Q: The target is a cold-shock DNA-binding domain protein from Marinomonas.

Target sequence: MQRLTGNVKWFNDAKGIGFIKREADTDVFVHYKSISCTGHKTLKKGQSVSFVLTKTDFGLQAMDVQVENSVTQPAHKDINEQAVGH

Starting minibinder: SVRRRLRRLIRRYRRVVKRDPKEADRTLEEIIKVLKKNPELRRSFGGKFFGLMYMARSGGDEPLRQILAEMLEEEEEENQ

The predicted pose of the binder on its target:
């Protein structure tokens, strides 16, 4: 499976849908059931995610969406600098 | 043109959605019909048609308005 990355454009928690954007590409639809996480079936605007792109006649859909908090090292994922919950 | 008709329909939806839900629903149905009849246009919106169909079936208000607003912005950019 080919995995792509993008950023959450917006996600509506009440309806469980949103969109992921990639530079210079059209938006990709995401449904909460396609979010692969053990605790959270939600996304937040600006989050980096990886996903499997599915192309259908109805449009682009993201499957197996995983949040990539840009933390690749110890637990200080820049939350102390710019993404510290603010 | 089809794109001009789509833009007019989306503007109508946004104008009436708070005041006249029945007209908004009928306008949404027309928007969907236009997109179904025009696959090339539909595909140009990436995942937005998928989201539009999903929200239309589930009755979501706010995400539906967001999707349509974004579609209108894209059409206005392409028309320029």
């Amino acid at each position: 499976m080919q995995r792509l990355t993008g950023n959450v454009k917006w996600f509506n928690d009440a309806k469980g849908i949103g969109f992921i954007k990639r530079e210079a590409d059209t938006d990709v639809f995401v449904h909460y059931k396609s979010i692969s996480c053990t605790g959270h079936k939600t996304l937040k605007k600006g989050q980096s995610v990886s996903f499997v792109l599915t192309k259908t006649d109805f449009g682009l859909q993201a499957m197996d969406v995983q949040v990539e908090n840009s933390v690749t090292q110890p637990a200080h994922k820049d939350i102390n600098e710019q993404a510290v919950g603010h | 043109s089809v794109r001009r008709r789509l833009r007019r329909l989306i503007r109508r939806y946004r104008r009436v959605v708070k005041r006249d839900p029945k007209e908004a629903d009928r306008t949404l149905e027309e928007i969907i019909k236009v997109l179904k009849k025009n696959p090339e246009l539909r595909r140009s919106f990436g995942g937005k048609f998928f989201g539009l169909m999903y929200m239309a079936r589930s009755g979501g208000d706010e995400p539906l308005r967001q999707i349509l607003a974004e579609m209108l912005e894209e059409e206005e950019e392409e028309n320029q």

A: Every structure and outcome here is a computed prediction, not a laboratory measurement.

Q: What do K36→M in the binder's helix 2 and Q66→R in helix 5 do?

A: Predicted affinity is higher, and this mutant becomes the working design. K36 has no steady target contact, whereas methionine rests against the target's F58. Arginine lies against the target's W10, as glutamine does. The added nonpolar contact may help, but either replacement could be responsible.

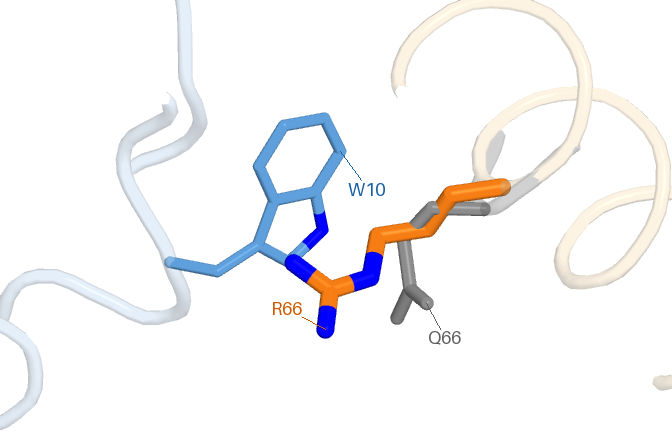
Q66→R beside target W10, with the old side chain gray, the new one orange and target residues blue. Dashes in these pictures mark polar contacts in a single prediction; the discussion ignores those that don't recur across predictions.

Q: What about K33→R with M36→K, both in helix 2?

A: The pair is expected to reduce affinity, so it is dropped. Neither residue at 33 steadily touches the target. Restoring lysine at 36 gives up target F58, and binder D61 and P63 stop packing against target K15. This suggests methionine is useful, without isolating it.

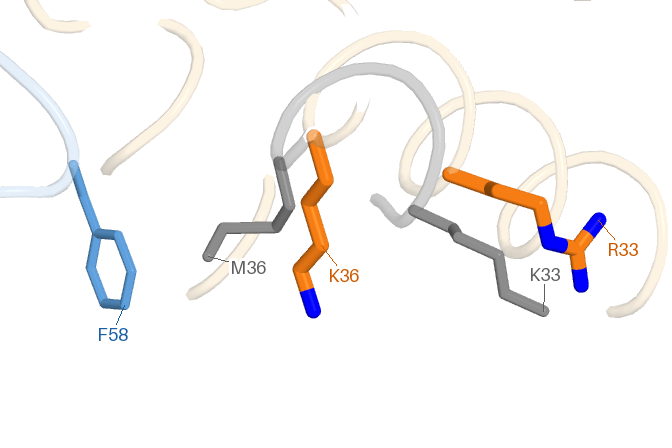
M36→K and K33→R, with target F58.

Q: And I67→L in helix 5?

A: Predicted affinity is far lower, and I67 stays. Isoleucine touches the target's W10 and F19; leucine reaches only F19. Binder E70 also loses its hydrogen bond to W10, though S58 gains one to target K15. The two side chains are equal in size, so branching probably matters.

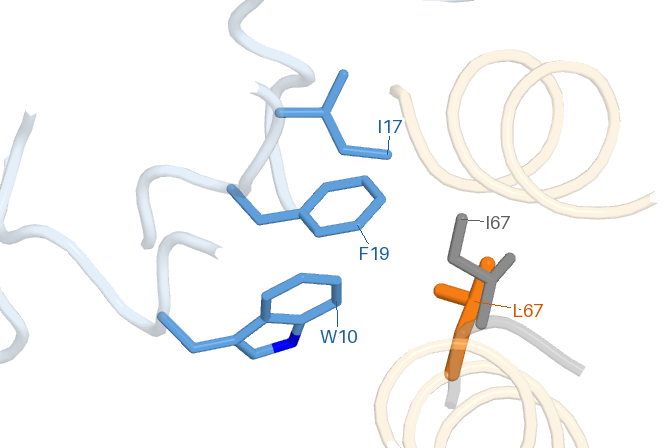
I67→L near target W10, I17 and F19.

Q: How does R42→M in helix 3 fare?

A: It is predicted to bind much more weakly. Arginine donates a hydrogen bond to the backbone of target D57, which methionine's side chain cannot do. That loss is a plausible cause, but the mutant cannot be placed reliably on the target.

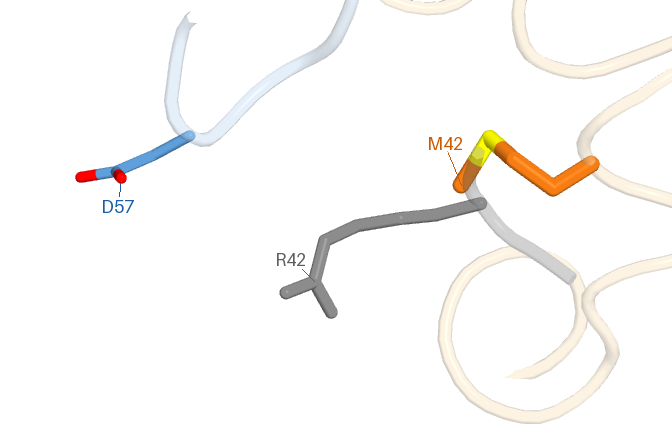
R42→M beside target D57.

Q: What happens with Y54→R in helix 4?

A: A large drop in affinity is expected. Tyrosine lies against the target's I17, F29 and H31 and hydrogen-bonds to H31. Arginine's contacts are uncertain, but a flexible, charged chain is probably a poor substitute for a ring on this largely nonpolar patch.

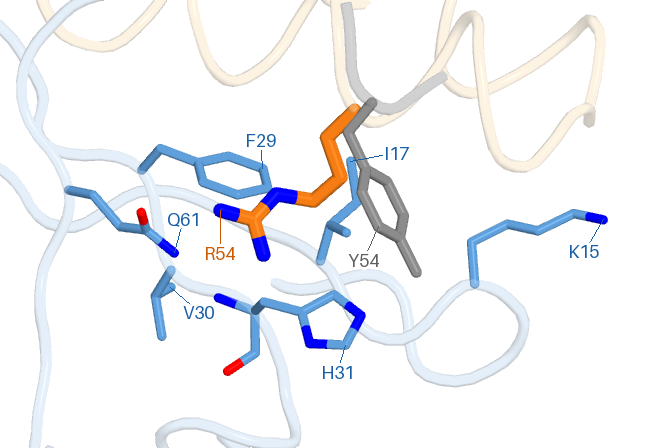
Y54→R overlaid on the working design's pose, near target I17, F29 and H31.

Q: And Y54→Q, with G46→Y in the loop before helix 4?

A: Predicted affinity is much lower, with no dependable binding arrangement. G46 makes a backbone hydrogen bond with target L60, and tyrosine may disturb that close approach. Glutamine, meanwhile, removes the aromatic surface at 54. Their effects cannot be separated.

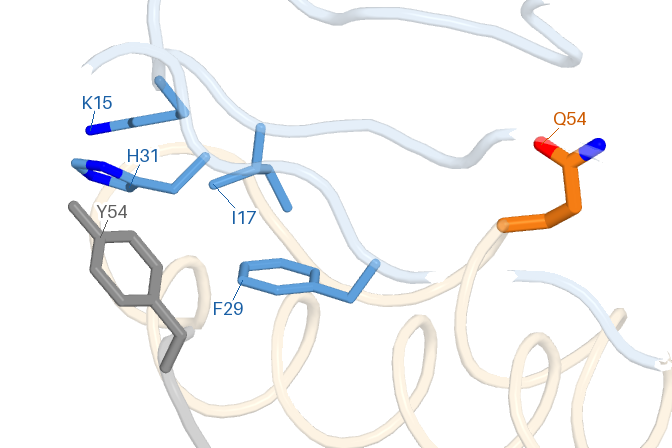
Y54→Q overlaid on the working design's pose, near target I17, F29 and H31.

Q: What does E70→K in helix 5 do?

A: It is expected to reduce affinity sharply. Glutamate forms a salt bridge with target K9, and both touches and hydrogen-bonds to target W10. Lysine would presumably repel K9, outweighing any relief from removing a negative charge near target D27, though its placement is unresolved.

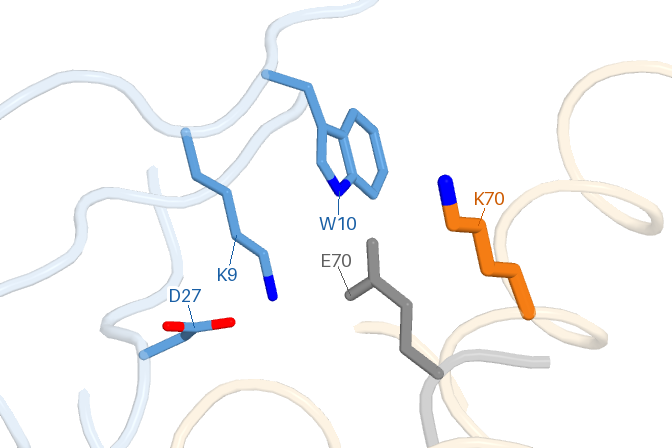
E70→K overlaid on the working design's pose, with target K9, W10 and D27.

Q: How about M55→I in helix 4 with P63→Y in helix 5?

A: This mutant is predicted to bind far more weakly. M55 touches the target's K15 and I17, while P63 nestles against those two, W10 and N12. A branched isoleucine or bulky tyrosine might not fit there, but no trustworthy complex emerges to show it.

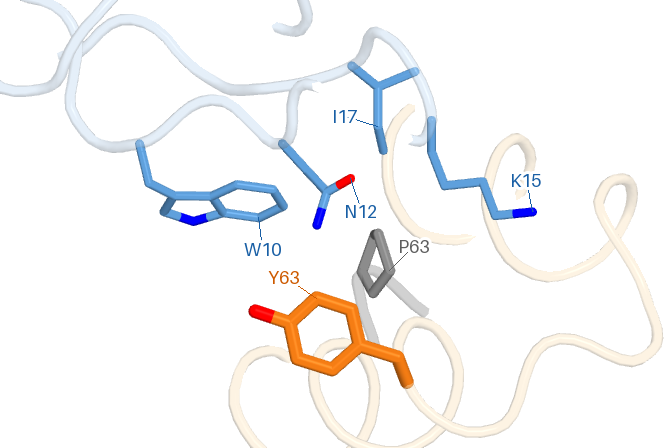
P63→Y overlaid on the working design's pose, among target W10, N12, K15 and I17.

Q: And S44→M in helix 3 with R66→Y?

A: Affinity is predicted to be far lower. S44 only grazes target T26, and R66 lies against target W10. The mutant's position is uncertain, and those contacts alone don't explain so large a drop.

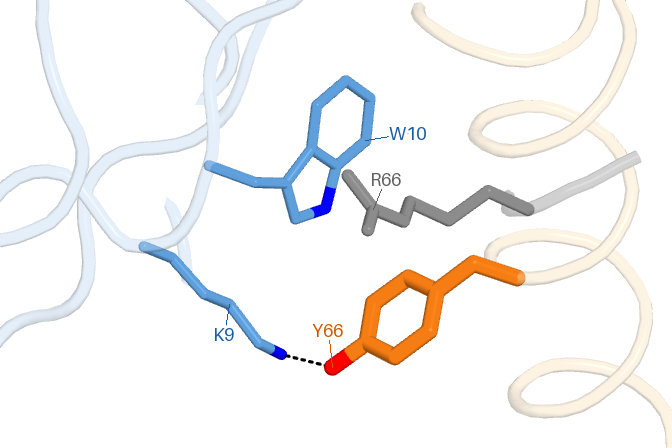
R66→Y near target K9 and W10.

Q: What comes of Y54→I with R66→L?

A: Much weaker binding is predicted, and the new contacts cannot be assigned. Isoleucine is nonpolar but lacks tyrosine's ring and its hydrogen bond to target H31. Leucine lacks arginine's reach and charge beside target W10. Either loss could matter.

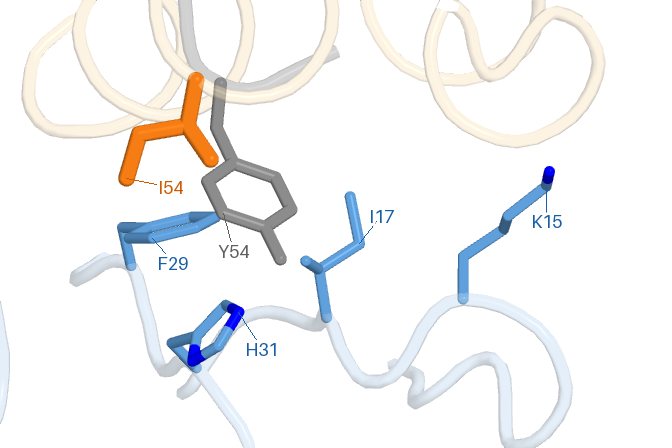
Y54→I near target K15, I17, F29 and H31.

Q: What if R66→L comes with D61→E, in the loop before helix 5?

A: Predicted affinity is again far lower, without a reliable pose. In the working design, D61 touches target K15 and forms a salt bridge with it. Glutamate keeps the charge, but its extra length may spoil the geometry. R66→L never appears alone, so its share is unknown.

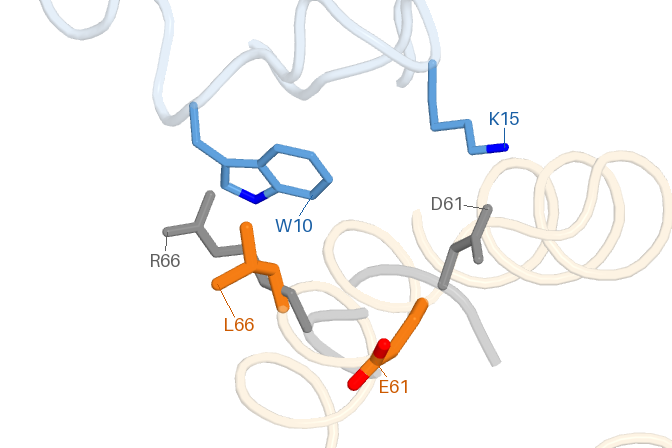
R66→L and D61→E, with target W10 and K15.

Q: How does F50→H in helix 4 fare?

A: It is expected to reduce affinity greatly. Histidine keeps phenylalanine's contacts with the target's F29, T56, F58 and Q61, and adds a hydrogen bond to T56. Elsewhere, though, binder R42 and G46 lose their hydrogen bonds to target D57 and L60, and binder D61 stops packing against target K15. A more polar ring here may unsettle the wider interface.

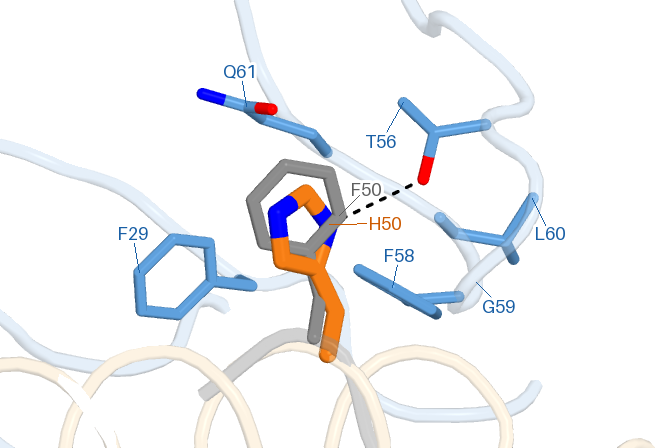
F50→H among target F29, T56, F58 and Q61.

Q: And G51→I in helix 4 with D61→V?

A: The pair is predicted to bind far more weakly, with no clear placement. G51 just brushes the target's F19 and F29, so isoleucine may collide with those rings. Valine also cannot keep the salt bridge to target K15. Either could account for the result.

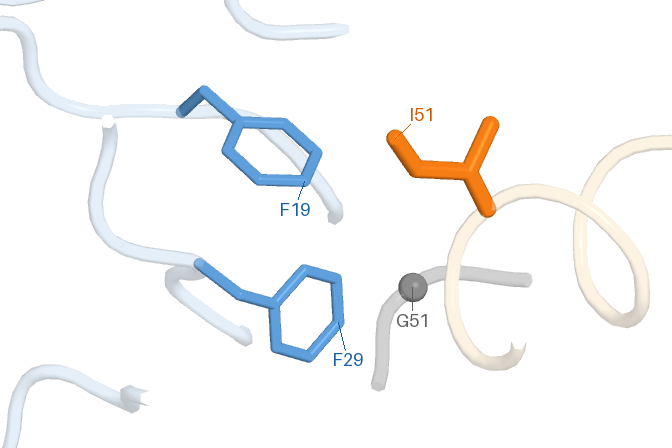
G51→I beside target F19 and F29.

Q: What about G47→I in helix 4?

A: Predicted affinity falls steeply, so the working design still carries only K36→M and Q66→R. The backbone of G47 hydrogen-bonds to that of target D27. Such a close approach probably leaves little room for a branched side chain, though the mutant's geometry is uncertain.

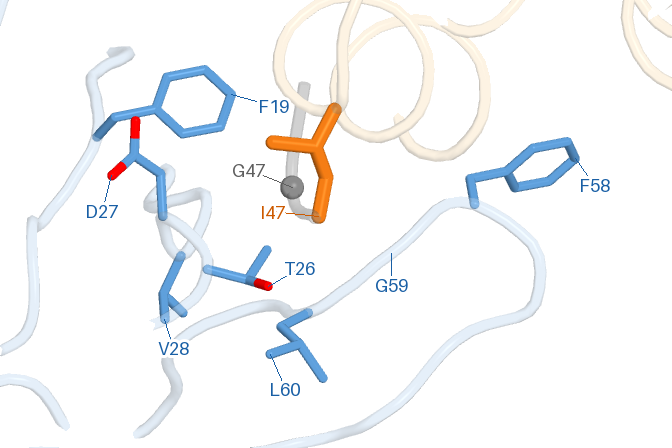
G47→I near target F19, D27 and L60.

Q: What does F50→L do?

A: It is predicted to bind more tightly, and becomes the working design. Leucine keeps the target's F29, F58 and Q61 and adds G59, while giving up T56 and the backbone hydrogen bond with F58. Binder R42 gains packing against F58. Taken with histidine's result, this suggests that nonpolar character matters more here than a ring.

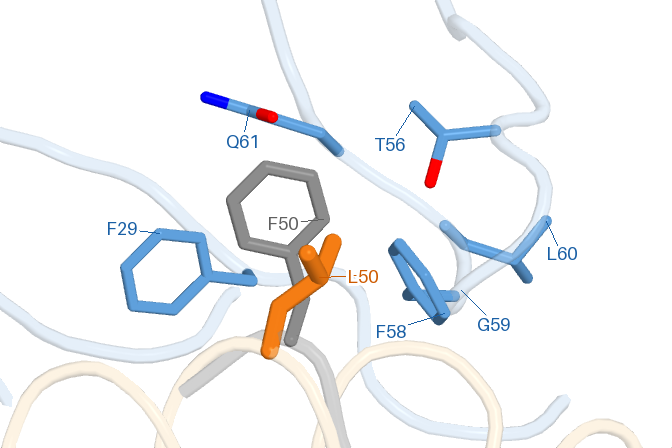
F50→L among target F29, F58, G59 and Q61.

Q: And K48→L in helix 4?

A: Predicted affinity is much lower, so K48 stays. Lysine lies against target F19 and forms a salt bridge with target D27, despite the target's positive K9 nearby. Leucine loses the bridge and hardly reaches F19. Binder M55 also leaves target K15 and I17, and D61 loses its salt bridge. New contacts, from binder G59 to K15 and L64 to both K15 and I17, apparently don't compensate.

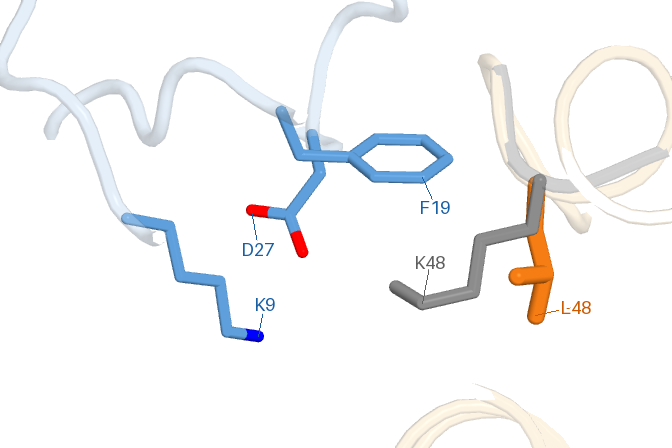
K48→L with target K9, F19 and D27.

Q: Which design comes out best overall?

A: The one carrying K36→M, F50→L and Q66→R. Its predicted affinity is far higher than the starting design's, and its interface is modelled with confidence.

Final sequence: SVRRRLRRLIRRYRRVVKRDPKEADRTLEEIIKVLMKNPELRRSFGGKFLGLMYMARSGGDEPLRRILAEMLEEEEEENQ

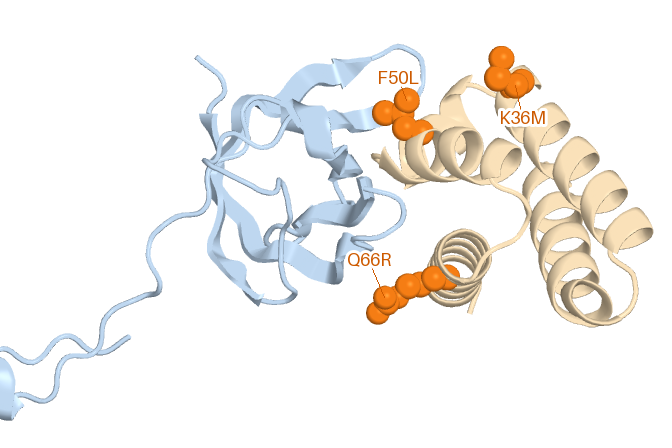
The final complex, with the target pale blue, the binder pale orange and side chains that differ from the start as orange spheres.

Q: What does this target want from a binder?

A: The predictions favor closely fitted cover for its aromatic residues. The binder's I67 sits on target W10 and F19, with P63 and R66 also against W10. Tyrosine at 54 covers target I17, F29 and H31. Binder M36, F49 and L50 gather around target F58, with leucine preferred at 50.

Around that core, they favor specific polar partners: binder K48 with target D27, E70 with target K9 and W10, D61 with target K15, and R42 with the backbone of target D57. Glycine appears to suit binder positions 46, 47 and 51, where the chains run close, though only 47 is changed alone.

They disfavor bulk at those glycines, removing or reversing the paired charges, histidine at 50 and giving up the ring at 54. Even exchanging isoleucine for leucine at 67 carries a large predicted cost.